# Shaping a minibinder against bacterial YedF

Target, the selenium metabolism protein YedF: MGGTVVVMHAAELGRGDEVLGAKLAGSFLRTLAAVEPKPEAIVFYNAAVKLLAPESAALEALRQLEDAGVELLACVTCLEHFELTERLALGEVSNMRDIVQRLNAAAKVLTV

Starting design, a 91-residue minibinder: SNALTPAERREGRRFIGSLRAMVAAGASPEEVLAFLRRESGGDLPRNMLLSRHIFDFVVSPEFKRLSKRDQAALGRIRQALLQVKREIKAQ

Predicted complex (target, then binder):
């Protein structure tokens, strides 16, 4: 019985204004940390992996999610591209095989 | 949010100090894993507390002042602690 997996593929929510999109990503994560039910995992690829870097404004919300048992999975190919593989403040280094398996097993996938 | 007790903060500083000493001494990956396994004690809550200590350090100004090489070494240690977490969960 699978749960919900959230996919984040940018450091911004939506397309258009980058500054607004970044604020919305922060708001989304803070709200996700504050409400129930929580997803079983959040998958980060492309520029979304930057949300797990030490300079990210989203770290406290993500820490709360991780403490609540939400797995934070970052694509290794993306991390290598941004030179973040050994600089993550939170989350686990994952790969496309693991990510695809998690998405296929999920009861619900939310892409934001 | 769960604030750490003063005792937990003191233990965290000791733990981070030990990790930094291991980085400075050029400890092998095997030595680091052995240390992390011993510190975790096969206990998931304990492993998660150690992870919290690394997080608190990585987001601190002190971490930002470290060389890029030392930052990367601590990042690899954080990943090794996650490996230990997976080992504990697999038991």
């Amino acid at each position: 019985m699978g749960g919900t997996v959230v996919v984040m593929h940018a450091a911004e929510l939506g397309r258009g204004d980058e500054v607004l999109g970044a604020k919305l990503a922060g708001s989304f994560l803070r709200t996700l940390a504050a409400v129930e039910p929580k997803p079983e995992a959040i998958v980060f690829y492309n520029a979304a992996v930057k949300l797990l870097a030490p300079e990210s404004a989203a770290l406290e919300a993500l820490r709360q999610l991780e403490d609540a048992g939400v797995e934070l999975l970052a694509c290794v190919t993306c991390l290598e591209h941004f030179e973040l593989t050994e600089r993550l403040a939170l989350g686990e280094v994952s790969n496309m095989r693991d990510i695809v398996q998690r998405l296929n097993a999920a009861a619900k996938v939310l892409t934001v | 949010s769960n604030a750490l007790t003063p005792a937990e903060r003191r233990e965290g500083r000791r733990f981070i100090g030990s990790l930094r000493a291991m980085v400075a001494a050029g400890a092998s990956p095997e030595e680091v894993l052995a240390f992390l396994r011993r510190e975790s004690g096969g206990d998931l809550p304990r492993n998660m507390l150690l992870s919290r200590h690394i997080f608190d350090f990585v987001v601190s100004p002190e971490f930002k002042r470290l060389s890029k090489r030392d930052q990367a070494a601590l990042g690899r240690i954080r990943q090794a602690l996650l490996q230990v977490k997976r080992e504990i969960k697999a038991q």

The site centres on a target loop running from Thr85 to Gly91, which offers exposed backbone and the nonpolar residues Leu88, Ala89 and Leu90. Beside it lie target Pro54 and a helix bearing Leu59, Arg63, Glu66 and Asp67, while strands supply Glu71, Glu92 and Val93. The binder meets this surface with its helices 3 and 5.

All structures here are computed, and every effect on binding is a judgement drawn from a model's assessment of the interface, with nothing measured. Each candidate is made from the best design so far, called the incumbent, and compared with it.

## The target loop and its flanks

What happens with Phe55Leu/Arg78Lys, on binder helices 3 and 5?

Result: The pair is predicted to be very harmful, and the starting design stays. Binder Phe55 rests against target Leu59, Arg63, Ala89 and Leu90, while binder Arg78 hydrogen-bonds to the backbone of target Leu88, Leu90 and Gly91. Although both changes look conservative, the candidate cannot be placed reliably on the target, and neither can be blamed alone.

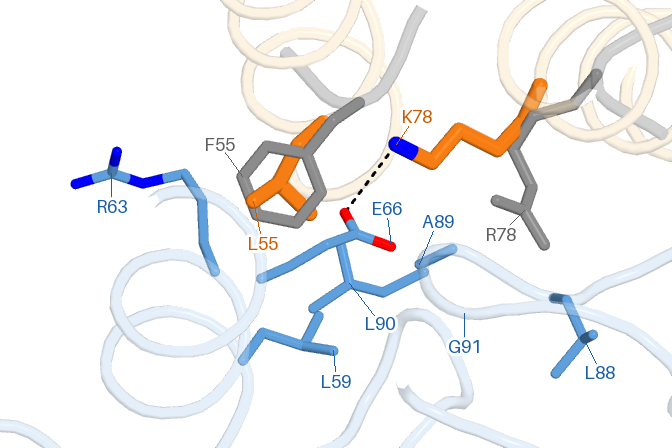
Phe55Leu/Arg78Lys, with old side chains in gray, new ones in orange, and target residues including Leu59, Arg63 and Leu88 to Gly91 in blue. Each close-up shows one of several predicted models, with close polar atoms joined by dashes; the description keeps to bonds found in a majority of the models.

How does Gln79Asn/Lys89Arg, both on helix 5, fare?

Result: It ranks better and becomes the incumbent. Binder Gln79 touches target Val93 and bonds to its backbone; the shorter Asn79 bonds to the backbone of target Thr85 instead. Binder Lys89 only grazes target Glu71, and Arg89 grazes both Glu71 and Glu92. Binder Ala72 loses contact with target Glu86. The new hydrogen bond may suit the helix better, but the two changes share the credit.

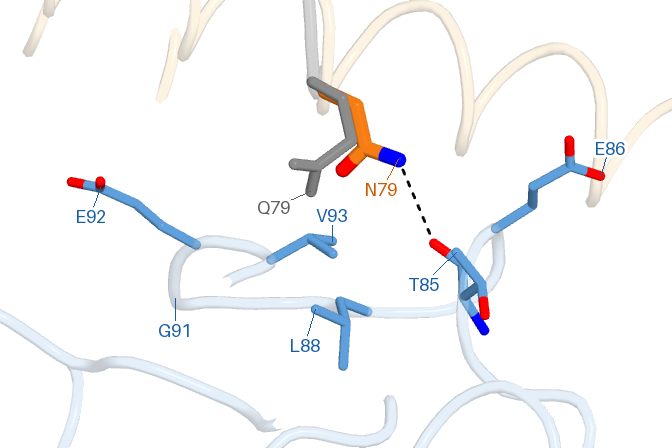
Gln79Asn near target Thr85, Glu86, Glu92 and Val93.

What follows from Met48Glu/Phe55Leu, both on helix 3?

Result: This candidate ranks far worse. Binder Met48 has no stable target contact in the incumbent, whereas Phe55 covers a largely nonpolar patch. Again no dependable binding arrangement emerges. The recurrence of Phe55Leu suggests that leucine cannot replace the broad aromatic ring, although the added glutamate may contribute.

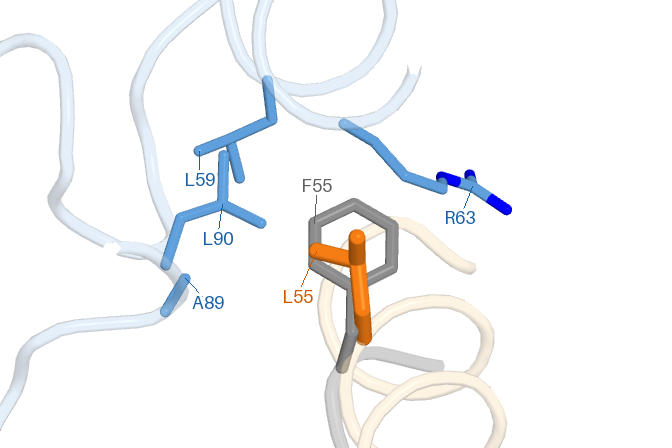
Phe55Leu among target Leu59, Arg63, Ala89 and Leu90.

What does Val58Phe/Gln71Trp do on helices 3 and 5?

Result: It is predicted to be strongly harmful. Binder Val58 touches target Pro54 and Ala89, but Phe58 keeps only Ala89, and binder Phe63 now meets target Pro54. Binder Gln71 brushes target Glu86, whereas Trp71 lies against target Arg87. These contacts do not explain so large a drop.

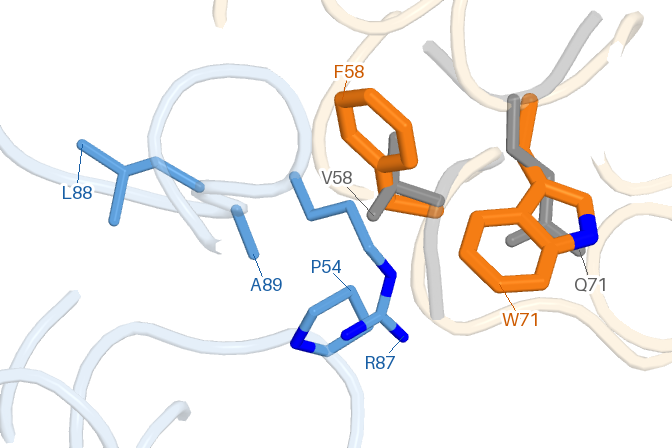
Val58Phe/Gln71Trp beside target Pro54, Arg87, Leu88 and Ala89.

How does Gly75Tyr, on helix 5, compare?

Result: The change is predicted to be helpful and is carried forward. Binder Gly75 hardly reaches target Glu86, while Tyr75 spreads across target Pro54, Glu86, Arg87 and Leu88, probably filling space that glycine leaves empty. Binder Arg52 also gains a salt bridge to target Asp67, and binder Arg78 a hydrogen bond to the backbone of target Ala89. Binder Val58 gives up target Pro54.

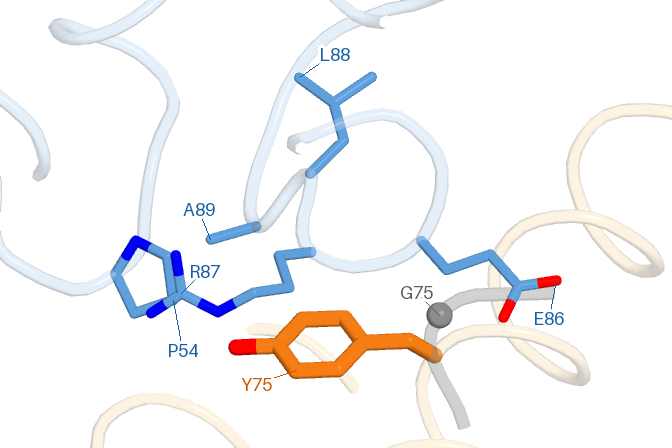
Gly75Tyr with target Pro54 and Glu86 to Ala89.

## The loop backbone and the neighbouring target helix

What happens with Arg78Lys alone, on helix 5?

Result: It ranks far worse. Binder Arg78 now bonds to the backbone of target Leu88, Ala89 and Gly91. Lys78 still lies along the loop, but bonds only to Gly91, and binder Asn79 loses its bond to target Thr85. Since the charge is unchanged, the likely difference is arginine's flat guanidinium group, which can donate hydrogen bonds across a wider span than lysine's amine.

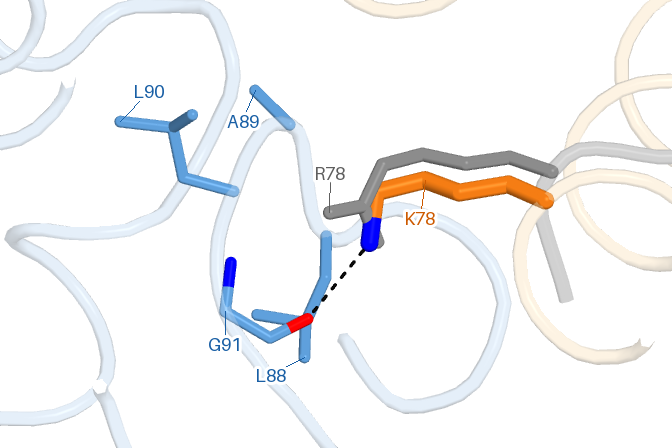
Arg78Lys against target Leu88, Ala89, Leu90 and Gly91.

What is the effect of Arg52Lys, on helix 3?

Result: This change is predicted to be very harmful. Binder Arg52 leans on target Arg63 despite their like charges, and forms a salt bridge with target Asp67. Lys52 keeps the bridge and stays near Arg63, but no longer packs against it. Arginines can stack their flat ends, so lysine may retain the repulsion without the compensating contact.

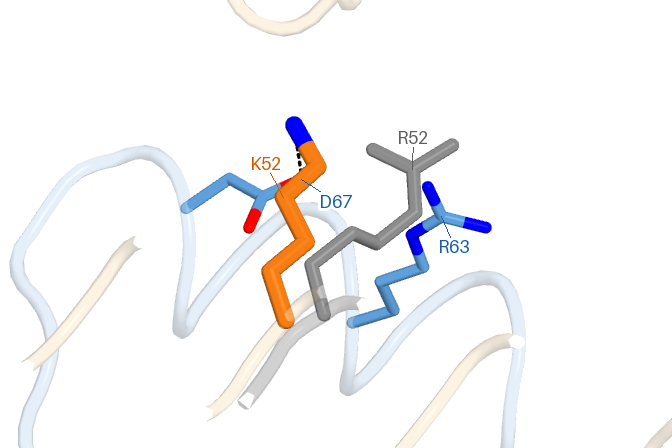
Arg52Lys beside target Arg63 and Asp67.

How does Asp56Ala/Arg78Ala, on helices 3 and 5, fare?

Result: The candidate ranks far worse, and its position on the target is uncertain. Binder Asp56 has no lasting target contact, while alanine at 78 removes the group that bonds to the target loop. That loss is the likelier cause, though this pair does not isolate it.

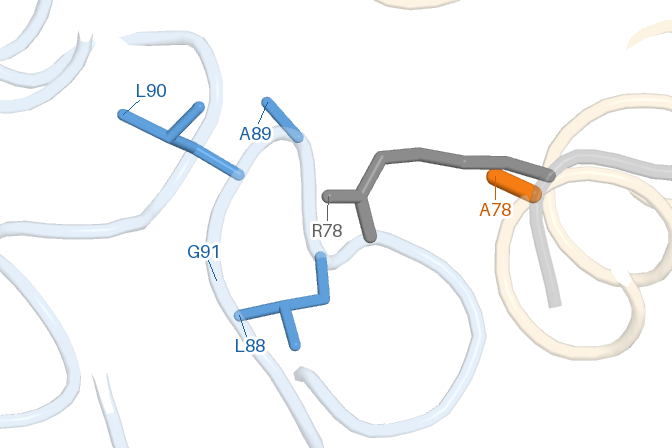
Arg78Ala facing target Leu88 to Gly91.

What follows from Tyr75Phe/Arg78Leu, both on helix 5?

Result: Together they are predicted to be very harmful, and no trustworthy complex emerges. Phenylalanine keeps the ring that binder Tyr75 sets against the target loop, dropping only the hydroxyl. Leucine's side chain cannot make the hydrogen bonds of binder Arg78, which makes it the stronger suspect. The value of the hydroxyl remains unknown.

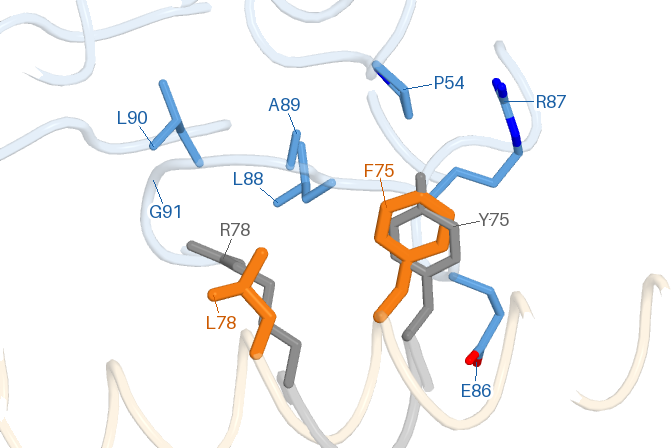
Tyr75Phe/Arg78Leu with target Pro54 and Glu86 to Gly91.

## From target Pro54 across the loop

What does Tyr75Glu do on helix 5?

Result: It ranks far worse, with no reliable placement of the binder. The change removes the ring covering target Pro54, Glu86, Arg87 and Leu88, and would put a negative charge near Glu86. Lost packing and repulsion are both plausible causes.

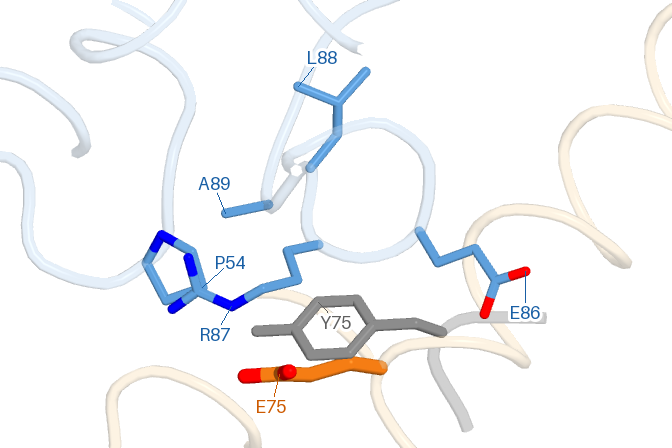
Tyr75Glu near target Pro54, Glu86, Arg87 and Leu88.

How does Tyr75Val compare at the same position?

Result: Valine is predicted to be strongly harmful. It touches target Glu86 and Arg87 but misses Pro54 and Leu88, and the binder shifts. Binder Arg52 loses its bridge to target Asp67, and binder Arg78 its bond to target Leu88. New contacts, including a bridge from binder Arg86 to target Glu92, do not compensate. A small nonpolar side chain seems to lack the necessary reach.

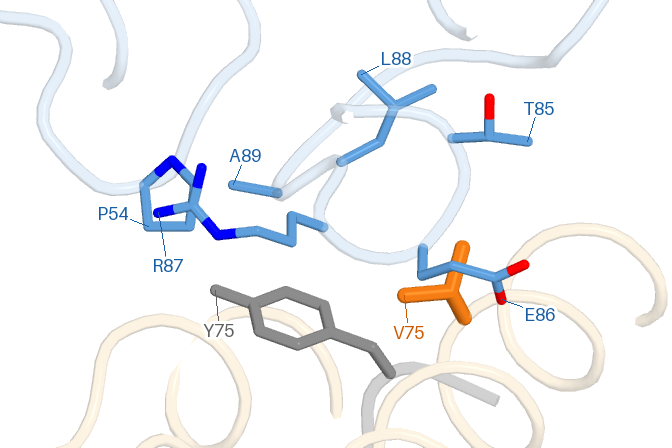
Tyr75Val with target Pro54 and Thr85 to Ala89.

What happens with Arg78Gly, on helix 5?

Result: The candidate ranks far worse and has no convincing position on the target. Glycine removes the side chain that bonds to and covers the target loop, and may also loosen the binder helix. Since lysine fares badly here too, the missing guanidinium group is the simplest shared explanation.

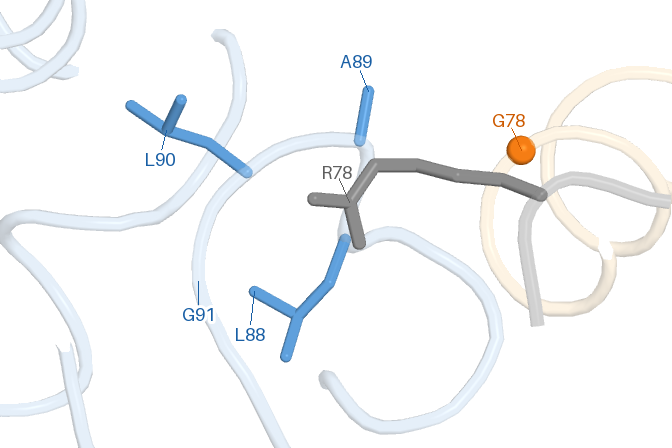
Arg78Gly opposite target Leu88 to Gly91.

What is the effect of Tyr75Val/Arg76His, neighbours on helix 5?

Result: The pair is predicted to be very harmful. Of the target residues under binder Tyr75, Val75 reaches only Glu86. Binder Arg76 forms a salt bridge with that glutamate, whereas His76 holds no steady contact. The binder shifts, and its Arg52 and Asn79 lose their links to target Asp67 and Thr85. Tyr75Val already ranks far worse alone, so histidine's share is unclear.

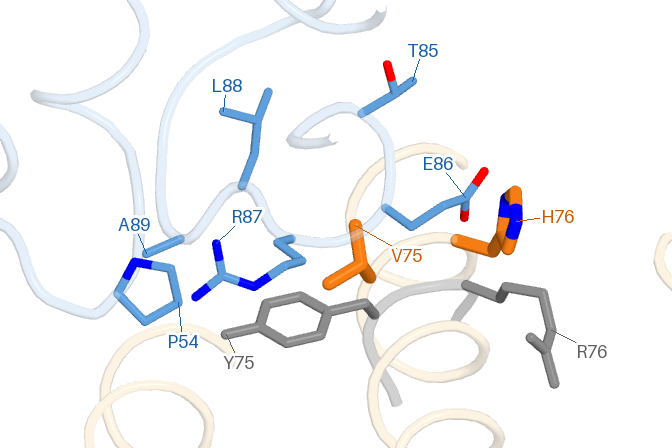
Tyr75Val/Arg76His beside target Pro54 and Thr85 to Ala89.

## The acidic rim and the target helix

How does Arg89Asn, near the end of helix 5, fare?

Result: It ranks worse. In this incumbent, binder Arg89 forms salt bridges with target Glu71 and Glu92. The shorter, neutral Asn89 makes no persistent contact, suggesting that a long, positive side chain suits this acidic edge.

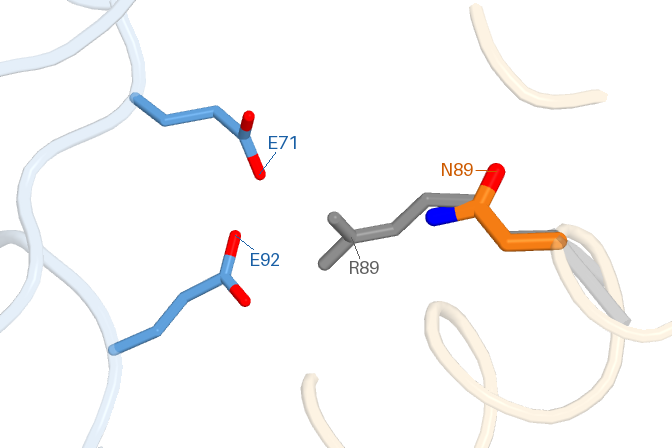
Arg89Asn near target Glu71 and Glu92.

What follows from Arg76Phe, on helix 5?

Result: The change is predicted to be strongly harmful. Binder Arg76 lies against target Glu86 and pairs with its charge, while Phe76 finds no stable partner. Binder Asn79 also loses its bond to target Thr85. Aromatic bulk is apparently no substitute for the salt bridge.

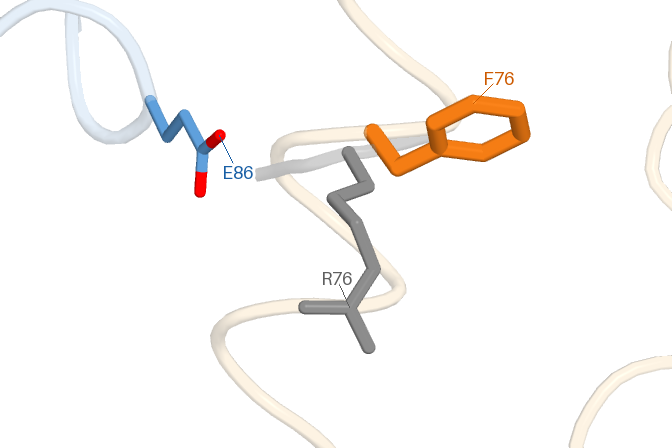
Arg76Phe beside target Glu86.

What does Asn79Arg do on helix 5?

Result: It ranks far worse. Binder Arg79 keeps the bond to the backbone of target Thr85, but binder Arg78 lets go of target Leu88 and gains a salt bridge with target Glu66. A bulky, positive neighbour may push Arg78 out of its favoured position on the loop.

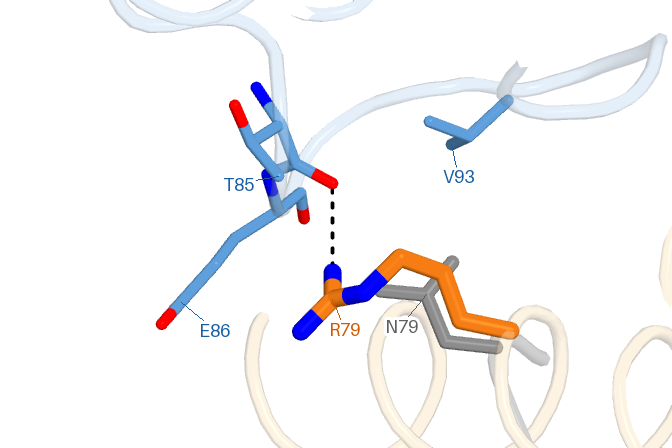
Asn79Arg with target Thr85, Glu86 and Val93.

What happens with Leu82Tyr, on helix 5?

Result: The change is predicted to be helpful, giving a new incumbent. Binder Leu82 touches only target Glu92. Tyr82 rests on target Glu66, Gly91 and Glu92, and hydrogen-bonds to Glu66 and the Gly91 backbone. A ring tipped with a hydroxyl probably suits this polar surface better than leucine does.

Elsewhere, binder Met48 meets target Asp67, and binder Arg86 bridges to target Glu92. In exchange, binder Tyr75 leaves target Pro54, and binder Arg78 loses its bond to target Ala89 and its packing against Leu90.

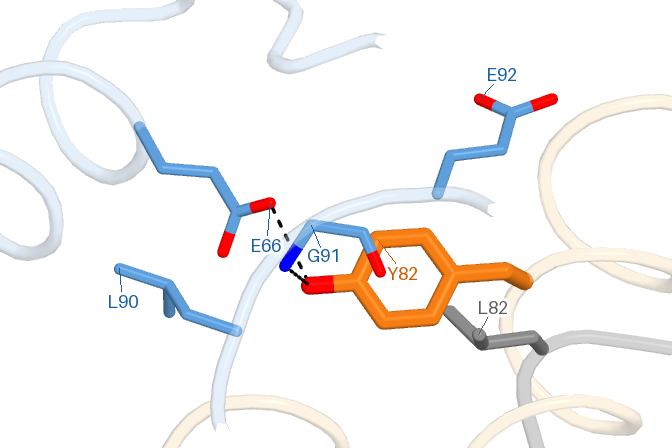
Leu82Tyr among target Glu66, Leu90, Gly91 and Glu92.

How does Arg52Tyr/Phe55Lys, both on helix 3, compare?

Result: It ranks far worse, and the model cannot settle on a placement. Tyrosine lacks the charge that pairs binder Arg52 with target Asp67. Lysine at 55 would bring a positive charge onto target Leu59 and Leu90, close to Arg63. Either change could be responsible.

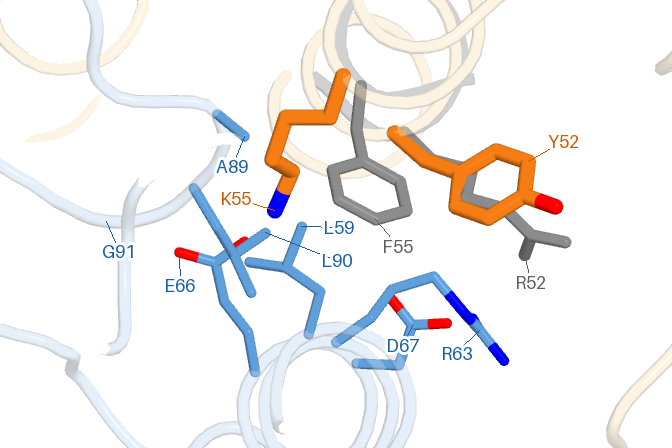
Arg52Tyr/Phe55Lys laid onto the earlier design's pose, with target Leu59, Arg63, Asp67 and Leu90 among the residues drawn.

## The whole interface

The best design overall carries Gly75Tyr/Gln79Asn/Leu82Tyr/Lys89Arg. It ranks far better than the starting design, and its interface is predicted with confidence.

Final sequence: SNALTPAERREGRRFIGSLRAMVAAGASPEEVLAFLRRESGGDLPRNMLLSRHIFDFVVSPEFKRLSKRDQAALYRIRNALYQVKREIRAQ

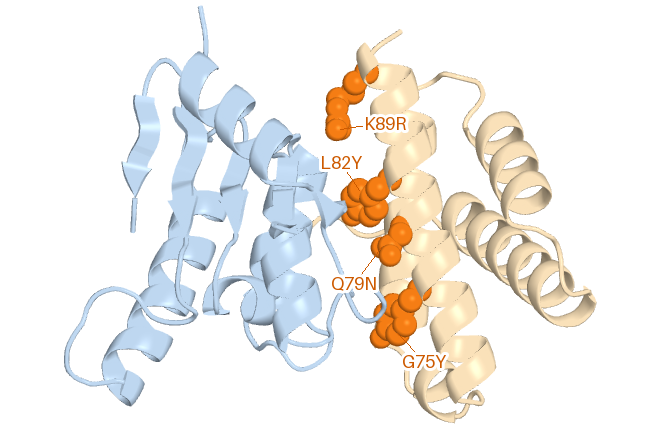
The final complex, with the target in pale blue, the binder in pale orange, and side chains that differ from the start as orange spheres.

The predictions favour a binder that hydrogen-bonds to the target loop's backbone and sets aromatic rings around it. Binder position 78 calls for arginine, reaching target Leu88 and Gly91. Tyrosine is favoured at binder position 75, covering target Glu86 to Leu88, and at 82, bonding to target Glu66 and Gly91. Binder Phe55 appears worth keeping over the nonpolar patch, and Asn79 beside target Thr85, although the case for Phe55 rests on paired changes.

Around the rim, the predictions favour binder arginines: at 52 for target Arg63 and Asp67, at 76 for target Glu86, and at 89 for target Glu71 and Glu92.

In the binder, they argue against lysine as a stand-in at 52 or 78, small or acidic residues at 75, loss of the positive charge at 76 or 89, arginine at 79, and large rings added together at 58 and 71.